Mutations in a minibinder against an Opitutaceae Hpt domain-containing protein

The target was an Hpt domain-containing protein from Opitutaceae.

Target sequence: MPDSIPIIDSSAVENLRALGDNDGGAFLREILGIYFADMPARLRELRERLAEGDQSGFTRAAHTIKGSSANVGAARVRAMAEEIEVRSRTSPIKELAGEVERLADLFDEARRELSGEMGEGKS

Starting binder sequence: SEEDVERRIKEARKVFFAEKEELYKEYEERKEGDGGDDDDAYEEYMSEAMDALSGFLEAVRRIRRQ

In silico complex, binder last:
Amino acid sequence: MPDSIPIIDSSAVENLRALGDNDGGAFLREILGIYFADMPARLRELRERLAEGDQSGFTRAAHTIKGSSANVGAARVRAMAEEIEVRSRTSPIKELAGEVERLADLFDEARRELSGEMGEGKS
Amino acid sequence: SEEDVERRIKEARKVFFAEKEELYKEYEERKEGDGGDDDDAYEEYMSEAMDALSGFLEAVRRIRRQ
Repeated sequence: MPDSIPIIDSSAVENLRALGDNDGGAFLREILGIYFADMPARLRELRERLAEGDQSGFTRAAHTIKGSSANVGAARVRAMAEEIEVRSRTSPIKELAGEVERLADLFDEARRELSGEMGEGKS
Repeated sequence: SEEDVERRIKEARKVFFAEKEELYKEYEERKEGDGGDDDDAYEEYMSEAMDALSGFLEAVRRIRRQ
């Protein structure tokens, strides 16, 4: 599934950049900073719901990750979060432990790619 | 008009930053009032900031459709 989906949705990133109105990337950096700071807590929440066997809480956590990732253009993270969310409605969540760890790996990858977009060479 | 759309987006952006600033102030007050356990307060702030961002992006989409 990940190979056919880009790590980053470039059009979403460019939309965020344009909303800064020639601010040298300040708005984009602010928004990505919120995402980078929020996601570790969301992933921790997902892992906790899994360990507790809390199916509905797990599904809600996956849904939140999907929405946040869509906002910033983390397309592969969004796609994996959607898969986790959908499967959590029809399968025991203990079967999704591997997918949760894959999601964490995809976030690390998205964070690296999005950090490149924050204007280390583009502002 | 395109100038009208751009102006309304700038206004929505100002509203977003004002909301984020207020959320940060609430975080600081909660951190102090909760005896200094700032991990929970900070996580709540960031979650609320993500919600505010989502609302801003929704507003932009509505403005652009008009």

All structures and effects on binding described here came from computation, not from experiment.

In trial 1, the binder carrying R13Y+E43D+S54D showed a large predicted loss of affinity compared with the starting design, the current lead at that point. Binder Arg13 had hydrogen-bonded to the backbone of target Leu19, and binder Ser54 to target Asn71, while binder Glu43 had touched target Ala41 and formed a salt bridge with target Arg44. The variant could not be placed reliably on the target. Disturbing these polar links together may have been too costly, but no single mutation could be blamed.

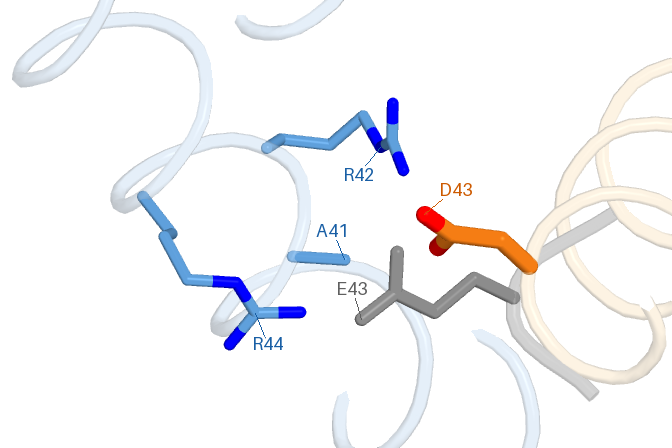
E43D overlaid on the earlier design's pose, with the old side chain in gray, the new one in orange and target Ala41, Arg42 and Arg44 in blue. Here and below, any dashes link polar atoms that lie close in one sampled model; the text goes by what most predictions agree on, which may be fewer bonds.

For trial 2, the D39E variant was built from the current lead and was predicted to be neither stronger nor weaker. Asp39, in the binder's second helix, had made no lasting contact, whereas the longer glutamate reached target Arg44. Exposed salt bridges often add little because water competes for both charges, which may have applied here. The mutation was not kept.

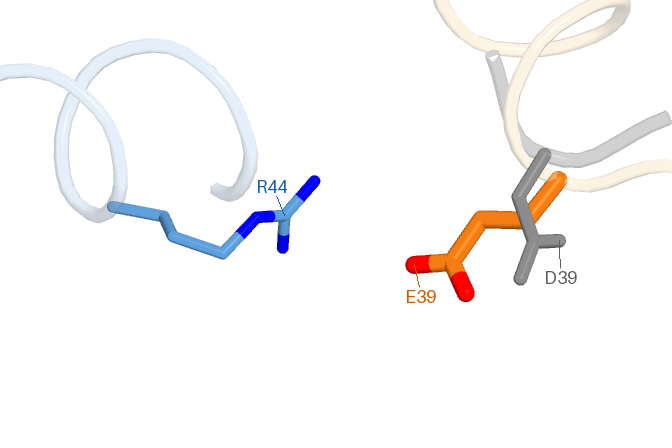
D39E beside target Arg44.

With G35E+M50F+F56Y, in trial 3, the binder likely ranked far below the current lead. Gly35, in the binder's loop, had no steady partner. On the second helix, Met50 had rested against target Ile34, Asp38 and Ser68, and Phe56 against target Leu19 and Phe27. No dependable model of the complex emerged, and the three effects could not be separated.

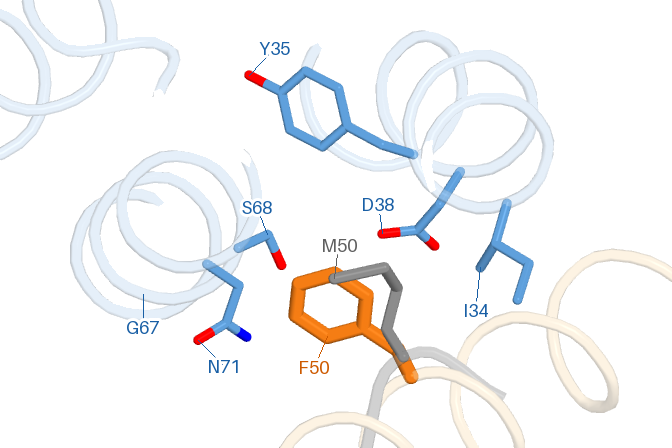
M50F overlaid on the earlier pose, near target Ile34, Tyr35, Asp38 and Ser68.

Once mutated by F17A+F56W+L57S in trial 4, the binder was expected to bind much less strongly. Its Phe17 and Phe56 had both met target Phe27, with Phe56 also covering target Leu19, and its Leu57 had lain against target Leu16 and Asn71. The variant's binding mode was uncertain. Alanine and serine remove nonpolar surface while tryptophan needs more room, so the set plausibly spoiled the fit to this hydrophobic patch.

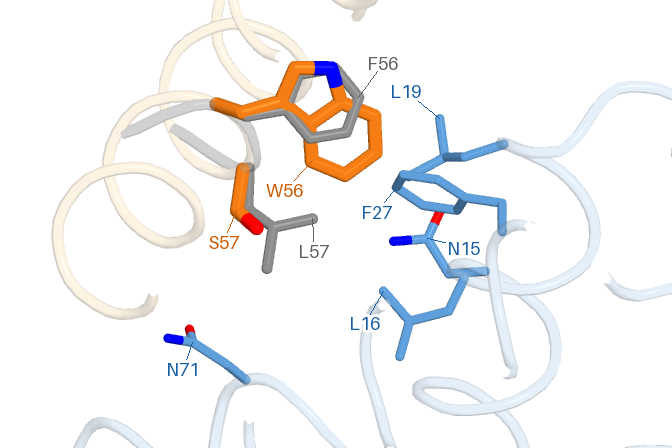
F56W and L57S overlaid on the earlier pose, with target Leu16, Leu19, Phe27 and Asn71.

In trial 5, R13L+K20W+F56I brought a large computed loss of affinity relative to the current lead. Lys20, in the binder's first helix, had lain along target Glu30 and Ile34 and paired with the charge of Glu30. Tryptophan cannot form that salt bridge, leucine lacks arginine's side-chain hydrogen-bond donors, and isoleucine offers target Phe27 no ring. Any of these could have mattered, as the new contacts could not be established.

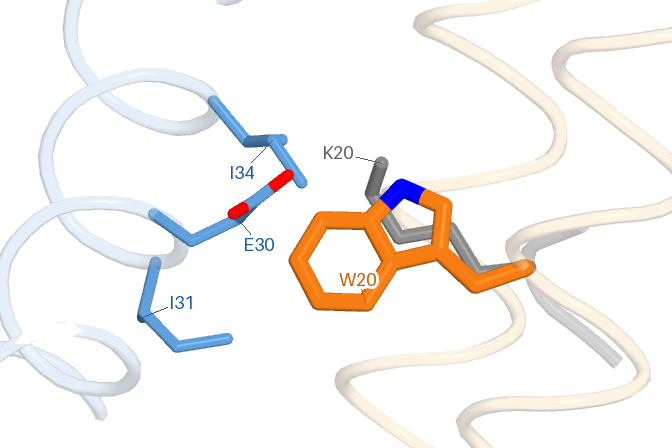
K20W with target Glu30, Ile31 and Ile34.

The R13L+F17L+K20F variant of trial 6 was modelled as by far the weaker binder. It replaced the first-helix side chains that had bonded to target Leu19 and Glu30, along with a ring that had met target Phe27. Again no trustworthy placement was found. The result suggested that nonpolar side chains alone did not suit this helix face.

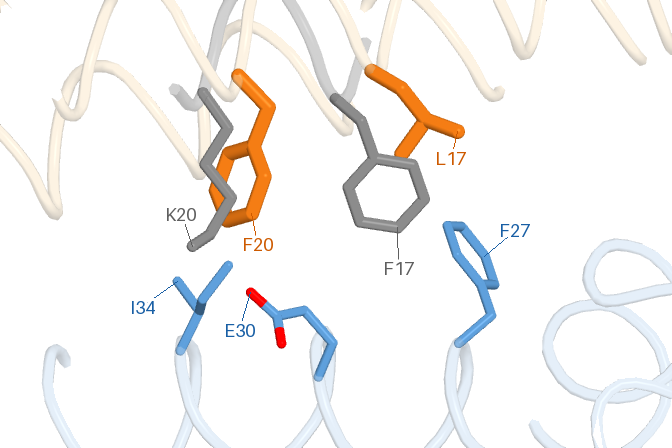
K20F and F17L with target Phe27, Glu30 and Ile34.

With M50F alone, in trial 7, the binder likely ranked below the current lead. The ring kept methionine's contacts with target Ile34, Asp38 and Ser68 and added target Tyr35, but binder Glu43 came away from target Ala41. A rigid ring may have fitted this site less comfortably than flexible methionine, despite touching more of it.

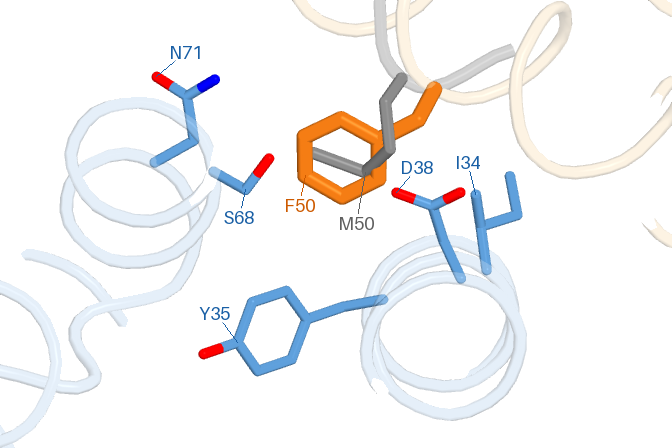
M50F among target Ile34, Tyr35, Asp38 and Ser68.

Given M50Y in trial 8, the binder was expected to bind less strongly. Tyrosine retained methionine's partners and hydrogen-bonded to target Ser68, and binder Arg61 gained a hydrogen bond to target Asn71. However, the binder's Ser54, Ala49 and Glu43 lost their respective contacts with target Asn71, Ile34 and Ala41. Making room for the ring apparently cost more than the new bonds returned.

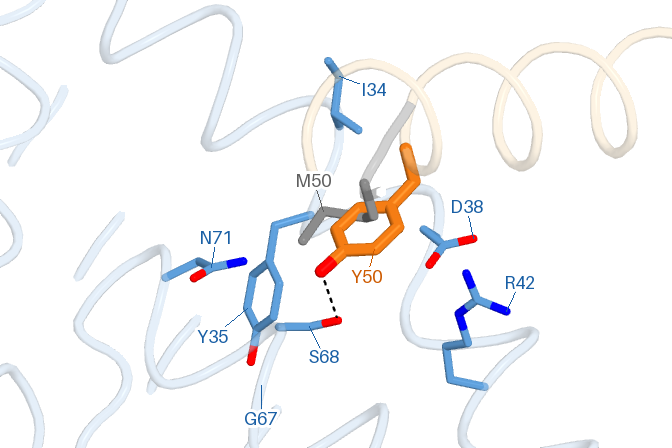
M50Y among target Ile34, Asp38, Ser68 and Asn71.

In trial 9, the binder carrying Y24K showed a predicted gain in affinity and became the current lead. Neither tyrosine nor lysine at this first-helix position touched the target consistently, and the only new contact was between binder Met50 and target Tyr35. The contacts did not readily explain the gain. An indirect effect on the binder's charge or helix packing was possible.

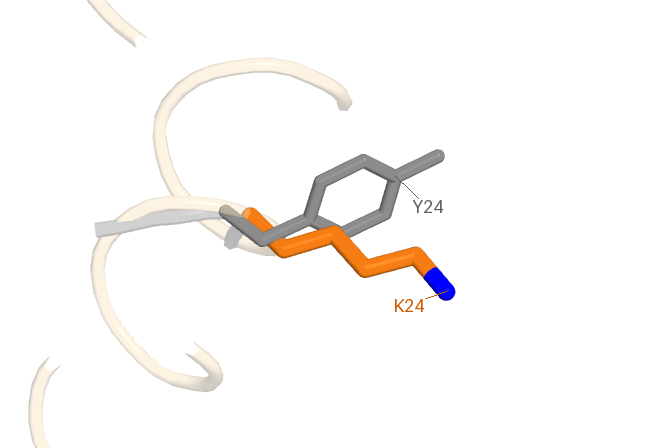
Y24K, with no target residue near enough to be drawn.

The M46A variant, built from the new lead for trial 10, was computed to be neither stronger nor weaker. Alanine on the second helix still met target Ala37 and Asp38, as methionine had, although binder Lys20 lost touch with target Ile34. The long side chain seemed dispensable here, but the mutation was not carried forward.

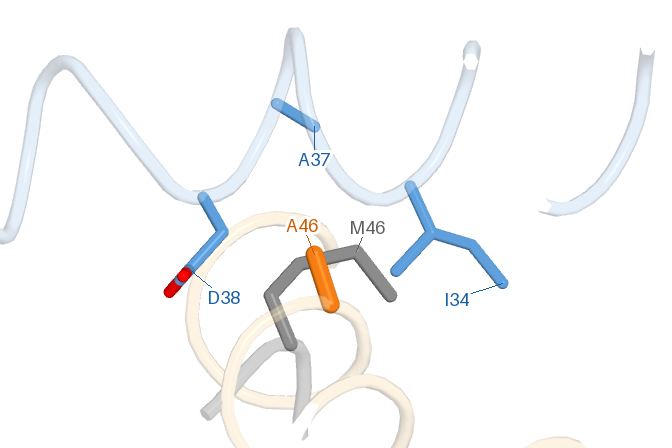
M46A with target Ile34, Ala37 and Asp38.

With I9V, in trial 11, the binder likely ranked alongside the current lead. Both side chains at this first-helix position only grazed target Leu19, so removing a methyl group presumably changed little. Binder Ile9 stayed.

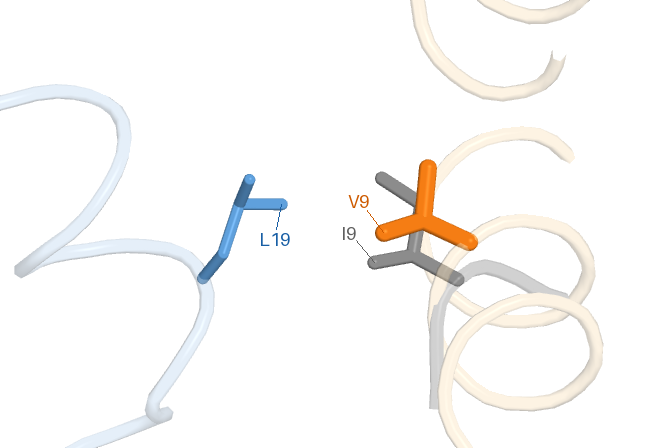
I9V beside target Leu19.

After R64Q in trial 12, the binder was expected to bind about as strongly as before. Arg64, near the end of its second helix, had hydrogen-bonded to target Asn15. Glutamine found no stable partner, and binder Met46 also lost contact with target Asp38. Those contacts therefore appeared to contribute little, and the current lead was unchanged.

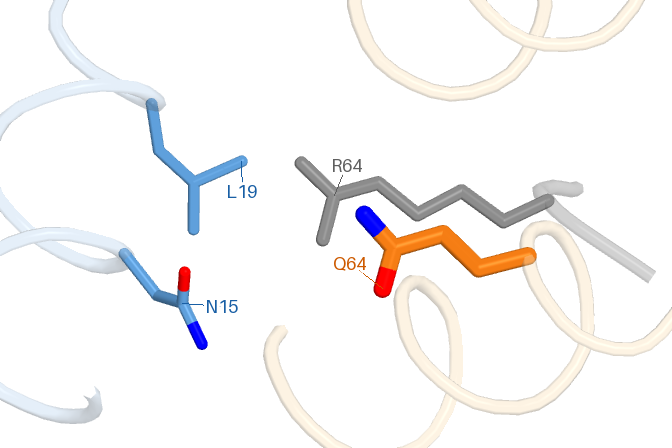
R64Q with target Asn15 and Leu19.

In trial 13, E43A+A49I+V60A gave a predicted loss of affinity against the current lead. Binder Ala43 exchanged glutamate's contacts with target Ala41 and Arg44 for a backbone hydrogen bond with target Arg42. Binder Ile49 still met target Ile34, but binder Ala60 hardly reached target Leu19, which valine had covered, and binder Tyr42 left target Ala37. The missing salt bridge, extra bulk at position 49 or thinner packing at position 60 could each have contributed.

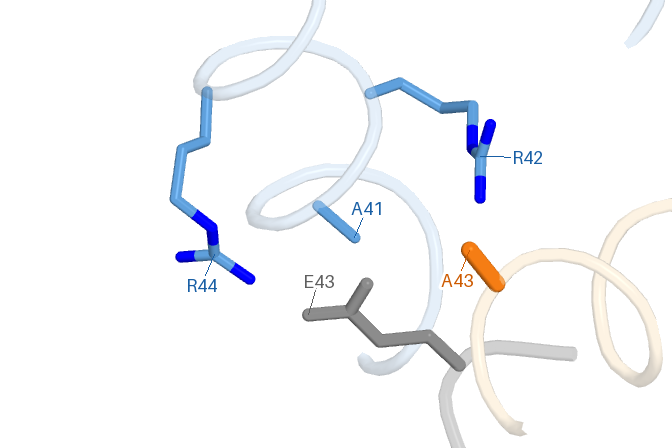
E43A with target Ala41, Arg42 and Arg44.

The K20F variant of trial 14 was predicted to be much the weaker binder. Phenylalanine still lay against target Glu30 and Ile34, but the salt bridge was gone. Binder Tyr45 gained a hydrogen bond to target Glu30, while the binder's Phe16, Glu43 and Met50 parted from target Ile31, Ala41 and Asp38, respectively. This single mutation suggested that lysine suited the site by offering both a nonpolar stem and a positive tip.

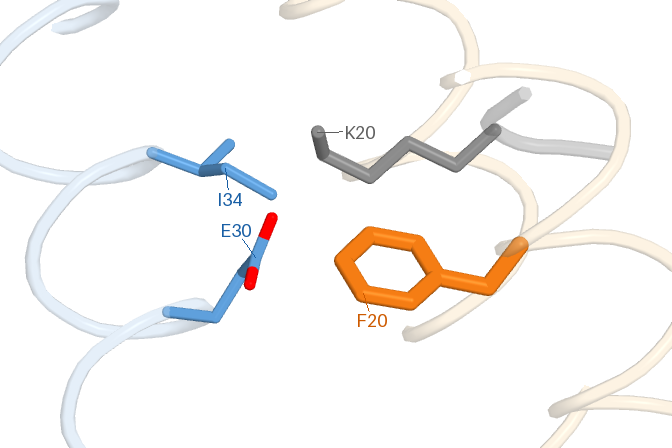
K20F with target Glu30 and Ile34.

With R13K+S54T+F56Y, in trial 15, the binder likely ranked above the current lead, and all three mutations were carried forward. Each kept its predecessor's contacts: Lys13 bonded to the backbone of target Leu19 and touched target Phe27, Thr54 bonded to target Asn71, and Tyr56 covered target Leu19 and Phe27. Binder Tyr42 and Met46 lost contact with target Ala37 and Asp38, respectively. These conservative swaps may have refined the fit, but the contacts did not show how, and none could be credited alone.

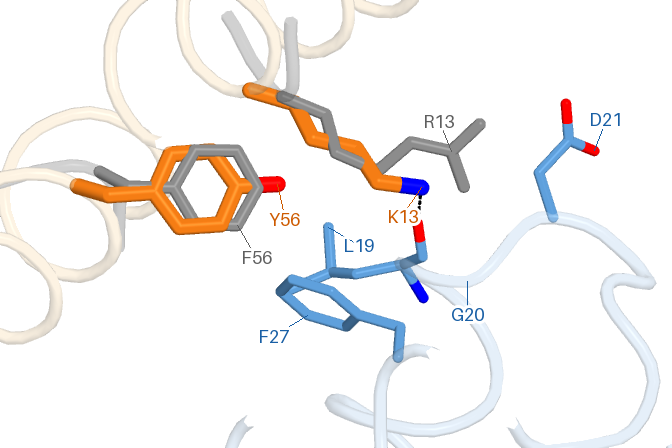
R13K and F56Y with target Leu19, Gly20, Asp21 and Phe27.

Once mutated by Y42F+M50F+G55A in trial 16, the binder was expected to bind far less strongly, and it shifted on the target. Its Phe42 met target Ile34, Ala37 and Asp38, where tyrosine had only brushed Ala37. Its Phe50 left methionine's site for target Ile31, Asn71 and Val72, and position 55 still had no steady partner. Binder Lys13 moved its hydrogen bond from target Leu19 to Ala18 and left target Phe27, and binder Lys10 lost a salt bridge with target Asp21. New packing on target Leu19 apparently did not compensate.

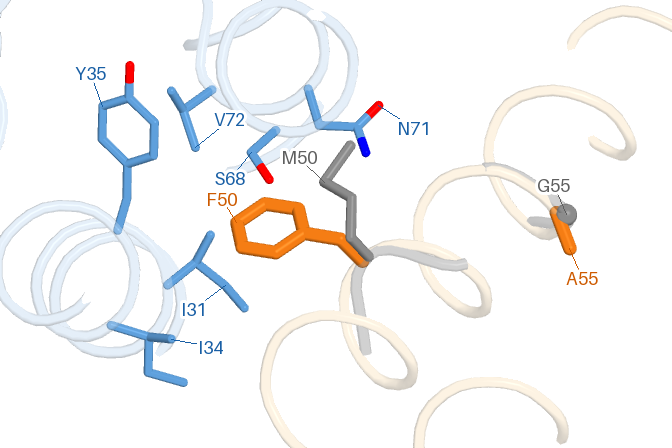
M50F and G55A, with the old binder overlaid on the new pose, near target Ile31, Ile34, Asn71 and Val72.

In trial 17, the binder carrying E43M+M50H+R64L showed a large modelled loss of affinity. Its Met43 touched target Ala41 but could not pair with target Arg44, and its His50 kept target Ile34 and Ser68 but lost Asp38. Binder Leu64 gave up the bond to target Asn15, and binder Val60 drew away from target Leu19. Since R64Q had been tolerated, positions 43 and 50 were the likelier causes, though neither was isolated.

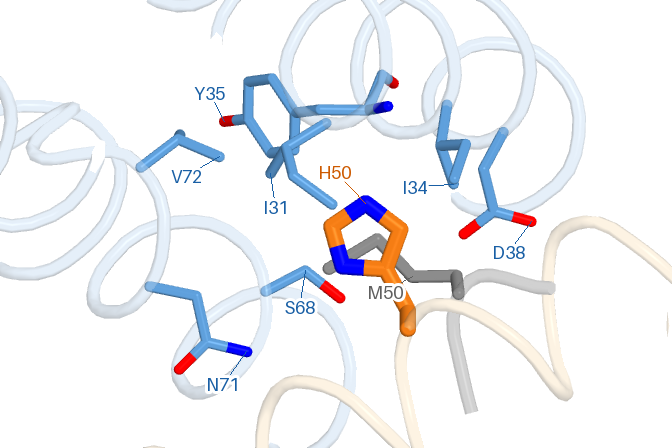
M50H among target Ile34, Tyr35, Asp38 and Ser68.

For trial 18, the M50F variant was rebuilt from the current lead and was predicted to be the weaker binder. The ring again added target Tyr35 to methionine's partners, but the binder's Met46, Thr54 and Tyr56 lost contacts with target Ile34, Asn71 and Leu19, respectively. As in trial 7, it seemed to fit only at its neighbours' expense.

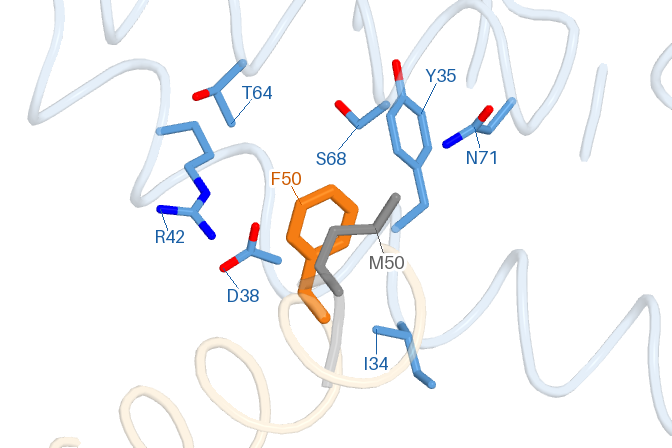
M50F with target Ile34, Tyr35, Asp38, Ser68 and Asn71.

The best design overall came from trial 15. It carried R13K+Y24K+S54T+F56Y and was predicted to bind far better than the starting design, with a confidently modelled interface.

Final binder sequence: SEEDVERRIKEAKKVFFAEKEELKKEYEERKEGDGGDDDDAYEEYMSEAMDALTGYLEAVRRIRRQ

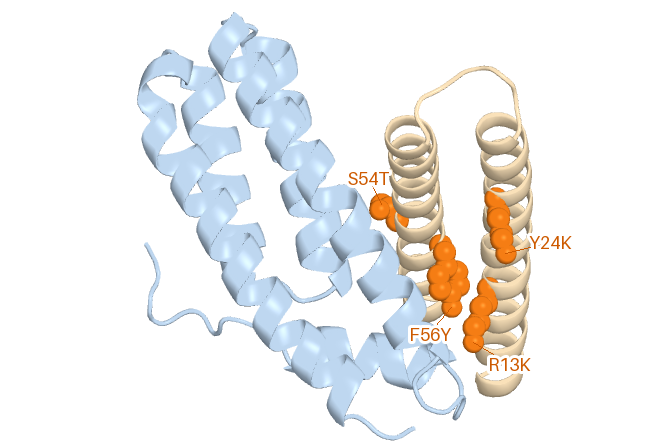
The final complex, with the target in pale blue, the binder in pale orange and the side chains changed from the start as orange spheres.

The predictions favored two helices covering the target's Leu16, Leu19, Phe27, Ile31 and Ile34 with largely nonpolar side chains: aromatic rings at binder positions 16, 17 and 56, aliphatic groups at 49, 53, 57 and 60, and flexible methionine at 50. Around this core they favored binder Lys20 against target Glu30, hydrogen-bonding side chains at 13 and 54 for the target's Leu19 backbone and Asn71, and lysine at 24, outside the direct interface. Salt bridges from binder Lys10 and Glu43 to target Asp21 and Arg44 were present but never tested alone, while binder positions 9, 39, 46 and 64 each tolerated a substitution. The changes to avoid were rings at binder positions 20 and 50 and, less certainly, combinations that shrank the nonpolar side chains or removed several polar links at once.